Q: What is the target?

A: An SCP2 sterol-binding domain-containing protein from Actinomycetota.

Q: Here is its sequence: MTDATAEFFDALSQSGHEPLLEKAKGTVSFELTNGTRVECWLVTLENGDVNVSRKNAKADCTVRVNKDLFEAIAAGQANAMAAFLRGEVAIDGDMELMALFQRVFPGPPTKRPRRQNGGSVGRSS

And the starting design, a 64-residue minibinder: SEKKLVKALKRARSLQKELKKLGYKVKLSDNGEIEEVESESGGDEKKIREIIEEIIDDFMEYFQ

Folding the sequences together gives this model.
């Protein structure tokens, strides 16, 4: 069946180019703990182009977090900054790169429900 | 705005280390609201709350 971690990275890789990451350059390694196992995901970023691999290699930034928490953050169910302040996320290396990479995560839960306006579908050509 | 997020992360890293050194315990909700700030050594909980709020606000602004 599906693994939410794998779904996240697969979706990121399938886009090939992510406009939200155009200013990011470098490698980010995610070391996700799952019981006694550690899953490694290496993300290479250049000018919005995204490559994801399963290598355990040195990176410009390394993020260590429990797999369950990572998946909650990726689903928009947990606030990454709050988790970081609680010491549940460790970040080594290039903080600027990690800050830019944060752009691909959905927003965390909000205090107030997001209002959907009856927005017009303005298709004019 | 990327620089603002980078500053928030760096401030959070520094604060996390300071909180551990000073024995503060901070409880945050899923949406980043501060539920509790405790100090074992008797610190300035108001200042810590203000710093945390600023960091969270900067982070949340990035998503809107």
């Amino acid at each position: 069946m599906t693994d939410a971690t794998a779904e996240f990275f697969d979706a990121l890789s399938q886009s090939g180019h992510e406009p939200l990451l155009e200013k990011a350059k470098g490698t980010v390694s995610f070391e996700l703990t799952n019981g006694t196992r550690v899953e490694c995901w290496l993300v290479t970023l250049e000018n919005g182009d995204v490559n994801v691999s399963r290598k355990n290699a040195k990176a410009d930034c390394t993020v260590r977090v429990n797999k369950d928490l990572f998946e909650a953050i990726a689903a928009g169910q947990a606030n990454a900054m709050a988790a970081f302040l609680r010491g549940e996320v460790a970040i080594d290396g290039d903080m600027e790169l990690m800050a830019l990479f944060q752009r691909v995560f959905p927003g965390p839960p909000t205090k107030r429900p997001r209002r959907q306006n009856g927005g017009s579908v303005g298709r004019s050509s | 705005s990327e620089k603002k997020l980078v500053k928030a992360l760096k401030r959070a890293r520094s604060l996390q280390k300071e909180l551990k050194k000073l024995g503060y315990k901070v409880k945050l909700s899923d949406n980043g609201e501060i539920e509790e700030v405790e100090s074992e050594s008797g610190g300035d909980e108001k200042k810590i709350r203000e710093i945390i709020e600023e960091i969270i606000d900067d982070f949340m602004e990035y998503f809107q």

Where is the site?

A: Mainly on the target's helices and loops between Gln77 and Lys111. All structures and binding changes here are computed, not measured.

Q: Binder Ala8 grazes target Met81, and Ala12 sits against target Met81, Phe84 and Leu85. If we introduce p.Ala8Val and p.Ala12Leu, should we expect improvement?

A: No, expect a large decline. No reliable binding pose emerges. The binder's first helix may lack room for larger side chains here.

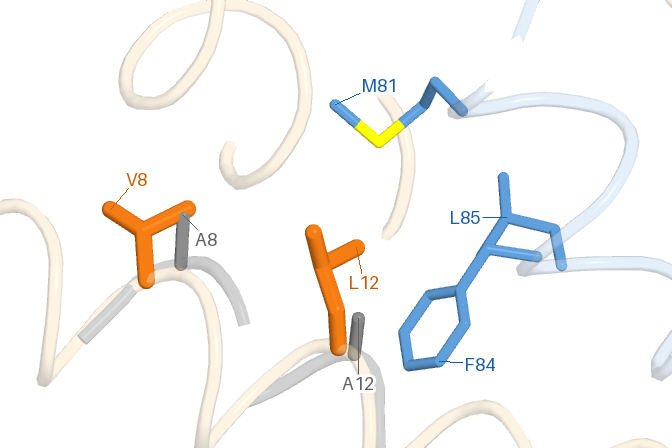
Substitutions p.Ala8Val and p.Ala12Leu near target Met81, Phe84 and Leu85, with old side chains gray, new ones orange and target residues blue. Only one of the repeated predictions is pictured each time, with dashes for its possible hydrogen bonds; the text counts only contacts that most of the models share.

Q: Binder Leu5 touches target Ala99 and Gln102, while Phe63 lies on the target's Pro106–Gly107–Pro108 loop. Is p.Leu5Met with p.Phe63Tyr predicted to bind more strongly, more weakly or the same?

A: About the same, so the starting design remains the current lead. Met5 keeps only target Ala99. Tyr63 preserves the loop contacts, probably because it retains the ring, and hydrogen-bonds to the target's Gln102 backbone.

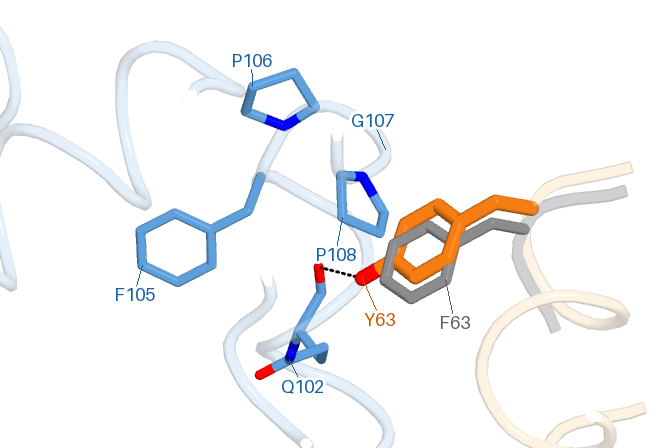
Substitution p.Phe63Tyr beside target Gln102 and Pro106–Pro108.

Q: Binder Tyr62 rests against and hydrogen-bonds to target Arg103, and Phe63 covers that loop. With p.Tyr62Lys and p.Phe63Leu, does the modelled mutant hold on as well?

A: No, far less well, with no dependable pose. Losing both rings probably removes packing surface, and target Arg103 could repel the lysine.

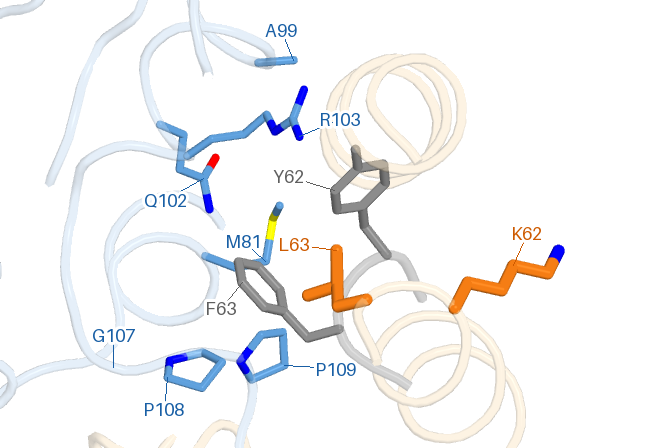
Substitutions p.Tyr62Lys and p.Phe63Leu near target Arg103, Gly107 and Pro108.

Q: Binder Glu2 forms salt bridges with target Lys23 and Arg103 and touches Leu100; binder Ile55 meets target Met81. Do p.Glu2Lys and p.Ile55Leu gain or lose predicted affinity?

A: They lose a great deal, and the binder cannot be placed with confidence. Putting a positive charge beside positive target residues is a plausible cause, though Leu55 may contribute.

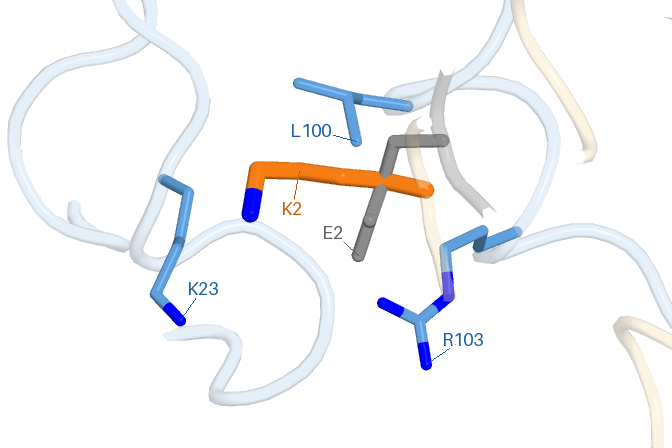
Substitution p.Glu2Lys near target Lys23, Leu100 and Arg103.

Q: Binder Phe59 contacts target Asn79, Met81 and Gln102, and Met60 contacts target Pro108. Going by the predictions, would I regret ordering p.Phe59Tyr with p.Met60Glu?

A: No, binding improves, and this mutant becomes the current lead. Tyr59 packs against target Asn79, Met81 and Pro108. Glu60 keeps target Pro108 and hydrogen-bonds to Asn79. More polar groups may suit this partly polar patch, but the credit cannot be divided.

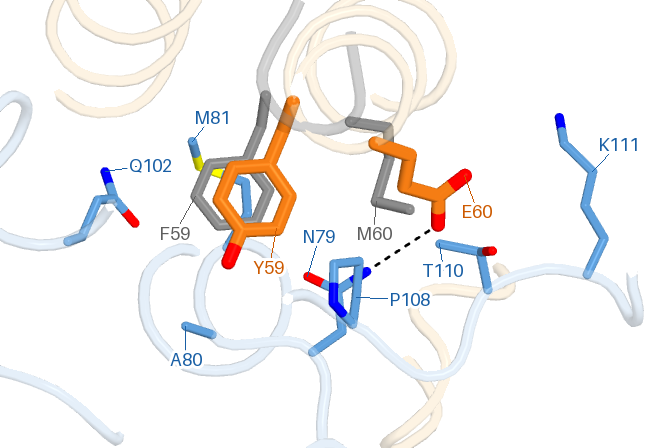
Substitutions p.Phe59Tyr and p.Met60Glu near target Asn79, Met81 and Pro108.

Q: Binder Gln16 touches target Phe84 and hydrogen-bonds to its backbone, while Ile52 just brushes target Leu85. Should we expect p.Gln16Arg with p.Ile52Met to help?

A: Yes, improvement is expected, and both join the current lead. Arg16 hydrogen-bonds to the target's Leu85 backbone and lies against Leu85 and Gly87. Met52 also settles onto target Leu85. The longer side chains probably reach this helix end better.

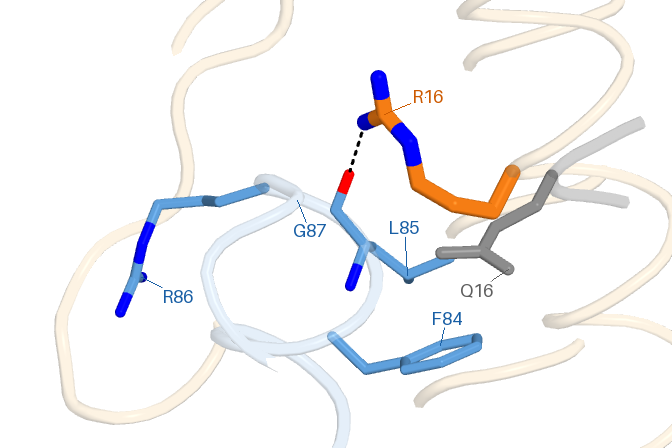
Substitution p.Gln16Arg beside target Phe84, Leu85 and Gly87.

Q: Binder Leu28, on a strand, contacts target Ala82, Leu85 and Arg86, and its backbone hydrogen-bonds to Arg86. Binder Asn31 skims target Asn79, Pro109 and Lys111. Sort p.Leu28Pro with p.Asn31Glu: stronger, weaker or unchanged?

A: Weaker, by prediction. Pro28 touches only target Arg86, and binder positions 28 and 29 lose their backbone hydrogen bonds to it. Glu31 merely grazes target Arg112. Proline may distort the strand and cover less hydrophobic surface.

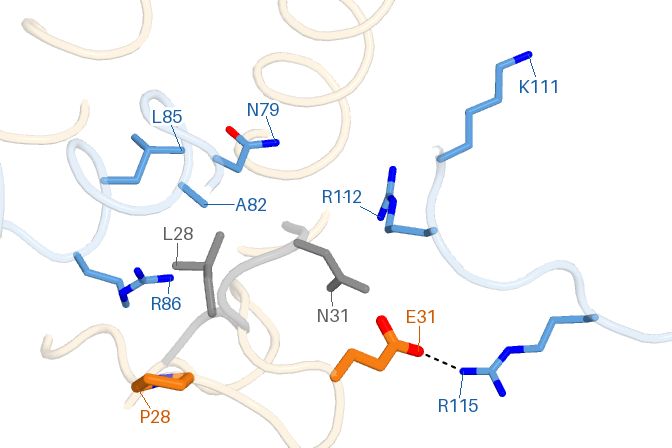
Substitutions p.Leu28Pro and p.Asn31Glu near target Ala82, Leu85, Arg86 and Arg112.

Q: Binder Leu9 sits on target Met81 and Ala99; Gly32 lightly touches target Asn79, Ala82 and Lys111. With p.Leu9Tyr and p.Gly32Asp, is the predicted grip as good?

A: No, it weakens. Yet Tyr9 adds target Phe84, Ile91, Met95 and a hydrogen bond to Gln102, and Asp32 forms a salt bridge with target Arg86. Binder Lys10 does lose its salt bridge to target Glu96, but the contacts do not readily explain the decline.

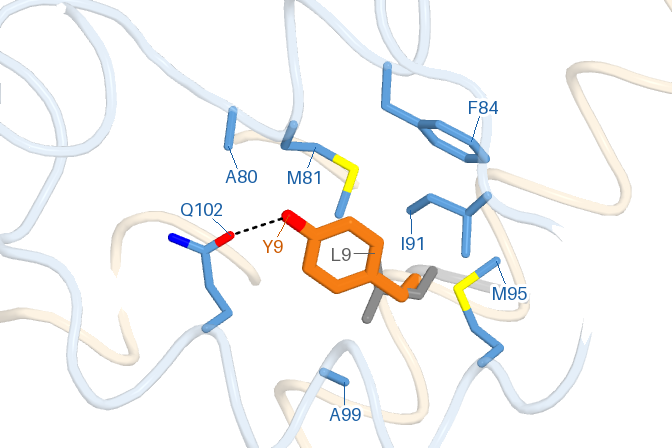
Substitution p.Leu9Tyr among target Met81, Phe84, Ile91, Met95, Ala99 and Gln102.

Q: Binder Arg13 lies on target Phe84 and Met95 and hydrogen-bonds to the Gly93 backbone. Binder Tyr59 contacts target Asn79, Met81 and Pro108 and hydrogen-bonds to Gln102. What do p.Arg13Asp and p.Tyr59Lys do to computed affinity?

A: It falls sharply, leaving no trustworthy pose. Aspartate lacks arginine's reach and donor groups, and lysine brings charge where a ring met target Met81. Either could be responsible.

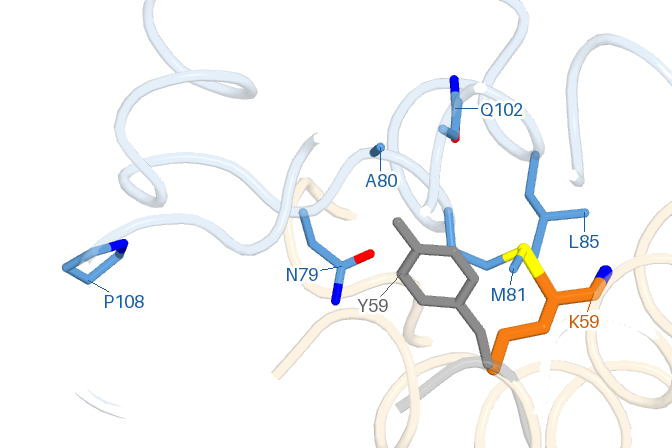
Substitution p.Tyr59Lys near target Asn79, Met81, Gln102 and Pro108.

Q: Binder Leu22 and Ile34 make no lasting target contact. Would I regret ordering p.Leu22Glu with p.Ile34Val?

A: Not really; predicted binding is essentially unchanged, and the current lead stays. Neither new residue engages the target, which probably explains the tolerance.

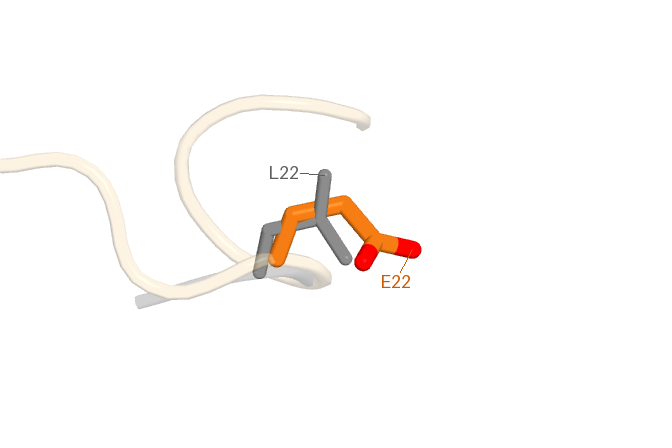
Substitution p.Leu22Glu, with no target residue close enough to draw.

Q: Binder Arg13 meets target Phe84, Gly93 and Met95, and Leu28 meets target Ala82, Leu85 and Arg86. If we introduce p.Arg13Ser and p.Leu28Glu, should binding improve?

A: No, expect a decline. Ser13 keeps the packing but loses the hydrogen bond to target Gly93. Glu28 retains only target Arg86 and sits near the like-charged Glu88. Lost hydrophobic contact and repulsion may both matter.

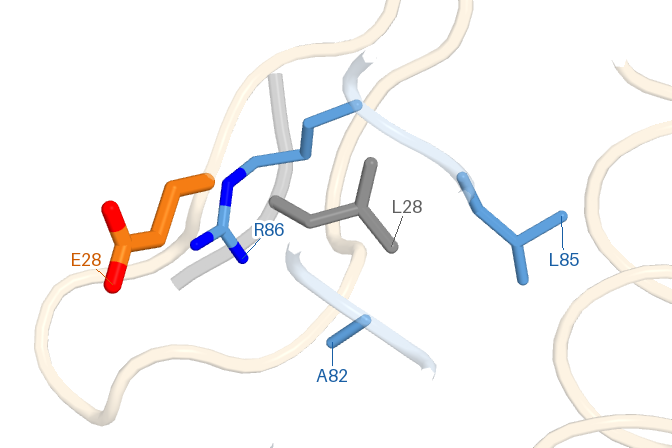
Substitution p.Leu28Glu beside target Ala82, Leu85 and Arg86.

Q: Binder Asn31 skims target Asn79, Pro109 and Lys111, and Phe63 rests on target Gly107 and Pro108. Where do predictions put p.Asn31Gln with p.Phe63Ile: stronger, weaker or unchanged?

A: Weaker. Gln31 remains peripheral, Ile63 only brushes the loop, and binder Ile56 loses target Met81 and Ala82. A branched side chain probably covers glycine and proline less well than a flat ring.

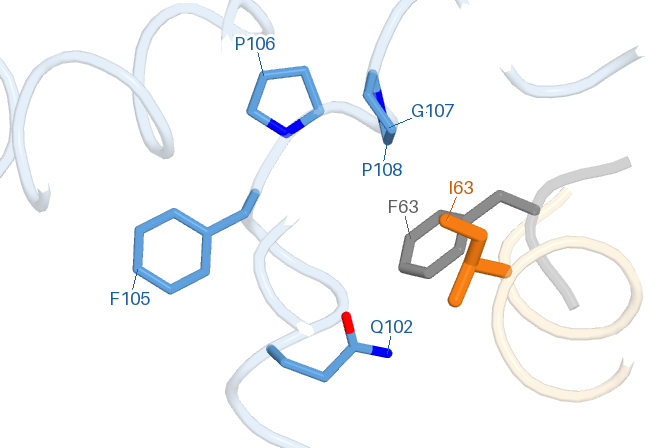
Substitution p.Phe63Ile near target Gln102, Gly107 and Pro108.

Q: Binder Glu2 pairs with target Lys23 and Arg103, and Leu28 lies against target Ala82, Leu85 and Arg86. With p.Glu2Asp and p.Leu28Ile, does the modelled mutant hold on as well?

A: Yes, about as well, though it does not replace the current lead. Asp2 keeps only the salt bridge to target Arg103, and Ile28 keeps all of leucine's contacts. Conserving charge and hydrophobic character seems sufficient.

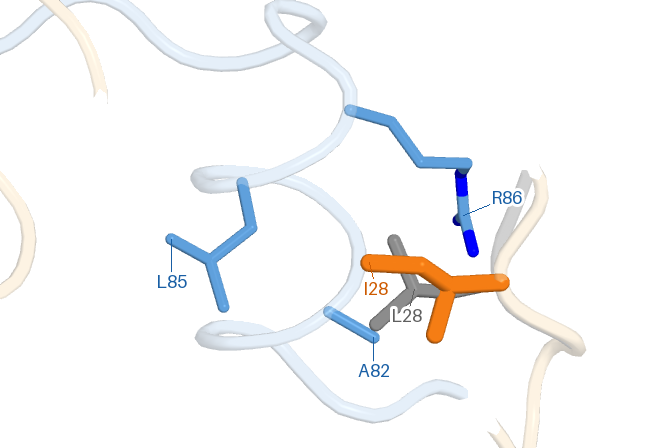
Substitution p.Leu28Ile beside target Ala82, Leu85 and Arg86.

Q: Binder Leu28 again starts on target Ala82, Leu85 and Arg86, and Phe63 on target Gly107 and Pro108. Do p.Leu28Ile and p.Phe63Leu gain or lose predicted affinity?

A: They lose it. Ile28 preserves its contacts, but Leu63 scarcely reaches target Gln102 and Pro108. Since Ile28 is tolerated in the previous mutant, the missing ring is the likelier cause.

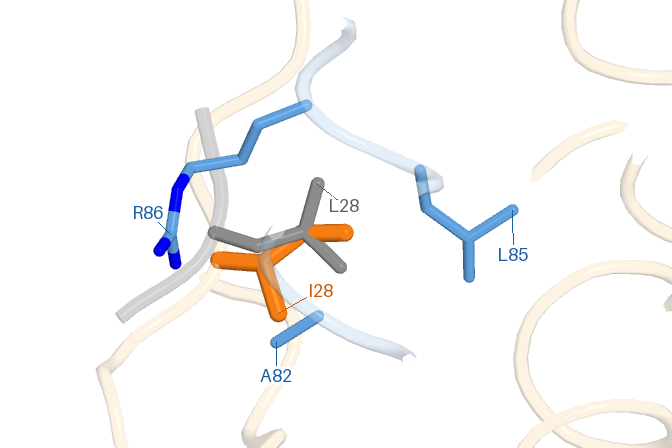
Substitution p.Leu28Ile with target Ala82, Leu85 and Arg86.

Q: Binder Glu2 contacts target Lys23, Leu100 and Arg103, while Ser14 has no stable partner on the target. Would I regret p.Glu2Asp with p.Ser14Lys?

A: Not really; computed binding is about the same, and neither is carried forward. Asp2 still pairs with target Arg103, apparently enough here, and Lys14 stays out of the interface.

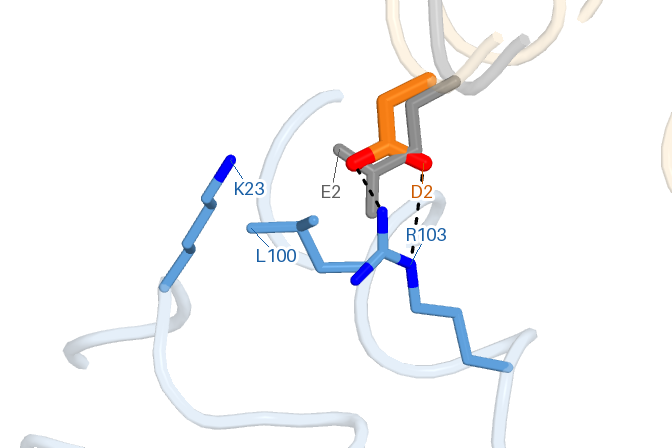
Substitution p.Glu2Asp near target Lys23, Leu100 and Arg103.

Q: Binder Glu2 has those same partners, and Arg16 touches target Leu85 and Gly87, hydrogen-bonding to the Leu85 backbone. Should we expect improvement from p.Glu2Trp with p.Arg16Lys?

A: No, expect a decline. Trp2 touches target Leu100 but cannot form salt bridges. Lys16 shifts to target Phe84 without a hydrogen bond. Both polar losses plausibly contribute.

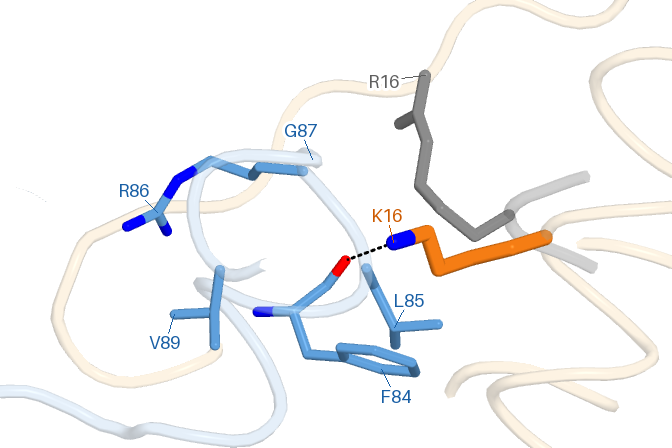
Substitution p.Arg16Lys near target Phe84, Leu85 and Gly87.

Q: Binder Glu2 meets target Lys23, Leu100 and Arg103, and Val6 touches target Glu96. Is p.Glu2Asp with p.Val6Ala predicted to be stronger, weaker or unchanged?

A: Stronger, and it becomes the current lead. Asp2 keeps target Leu100 and Arg103, and Ala6 keeps target Glu96. Binder Leu9 gains target Phe84, and binder Ile55 gains target Leu85. Asp2 brings no gain in earlier mutants, so the smaller Ala6 may help the helix settle, though it is never tested alone.

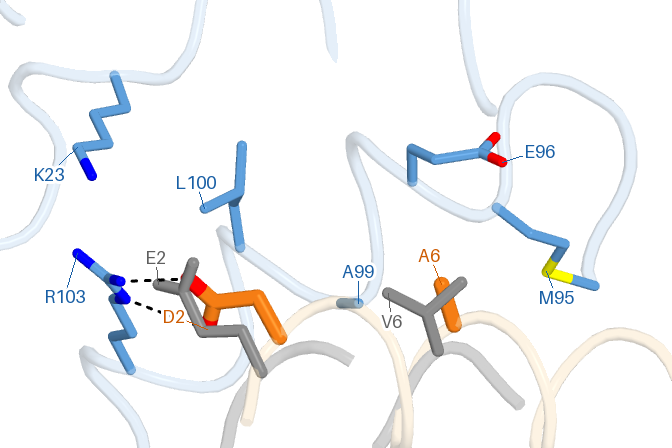
Substitutions p.Glu2Asp and p.Val6Ala near target Glu96, Leu100 and Arg103.

Q: Which design is best overall?

A: That one, combining p.Glu2Asp, p.Val6Ala, p.Gln16Arg, p.Ile52Met, p.Phe59Tyr and p.Met60Glu. It is predicted to bind far better than the start, with a confidently modelled interface.

Its sequence is: SDKKLAKALKRARSLRKELKKLGYKVKLSDNGEIEEVESESGGDEKKIREIMEEIIDDYEEYFQ

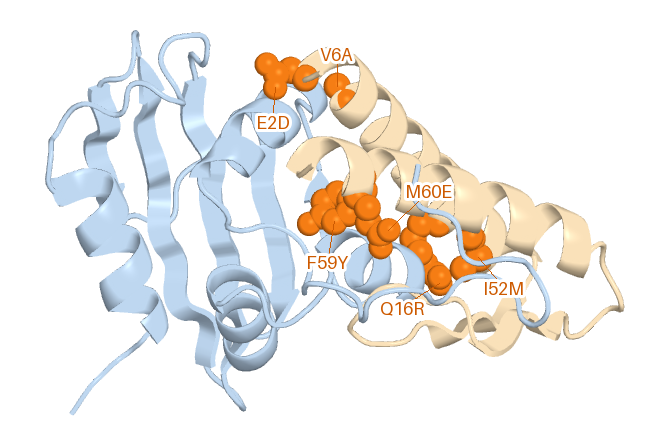
The final complex, with the target pale blue, the binder pale orange and side chains that differ from the start as orange spheres.

Q: What does this target want from a binder?

A: The predictions favor hydrophobic cover for target Met81, Phe84 and Leu85, supplied by binder Leu9, Ala12, Met52, Ile55, Ile56 and leucine or isoleucine at 28. They favor aromatic rings at binder positions 59, 62 and 63, facing the target from Asn79 and Met81 across to Gln102 and the Pro106–Pro108 loop, and small side chains at 6, 8 and 12.

Around that core, they favor an acid at binder position 2 for target Arg103, Glu60 for target Asn79 and Lys111, and arginines at 13 and 16 to hydrogen-bond with the target's backbone.

They argue against losing the negative charge at binder position 2, extra bulk at 8, 9 or 12, proline or glutamate at 28, and replacing the rings with lysine or aliphatic residues. Because the substitutions come in pairs, each single-position preference remains an inference.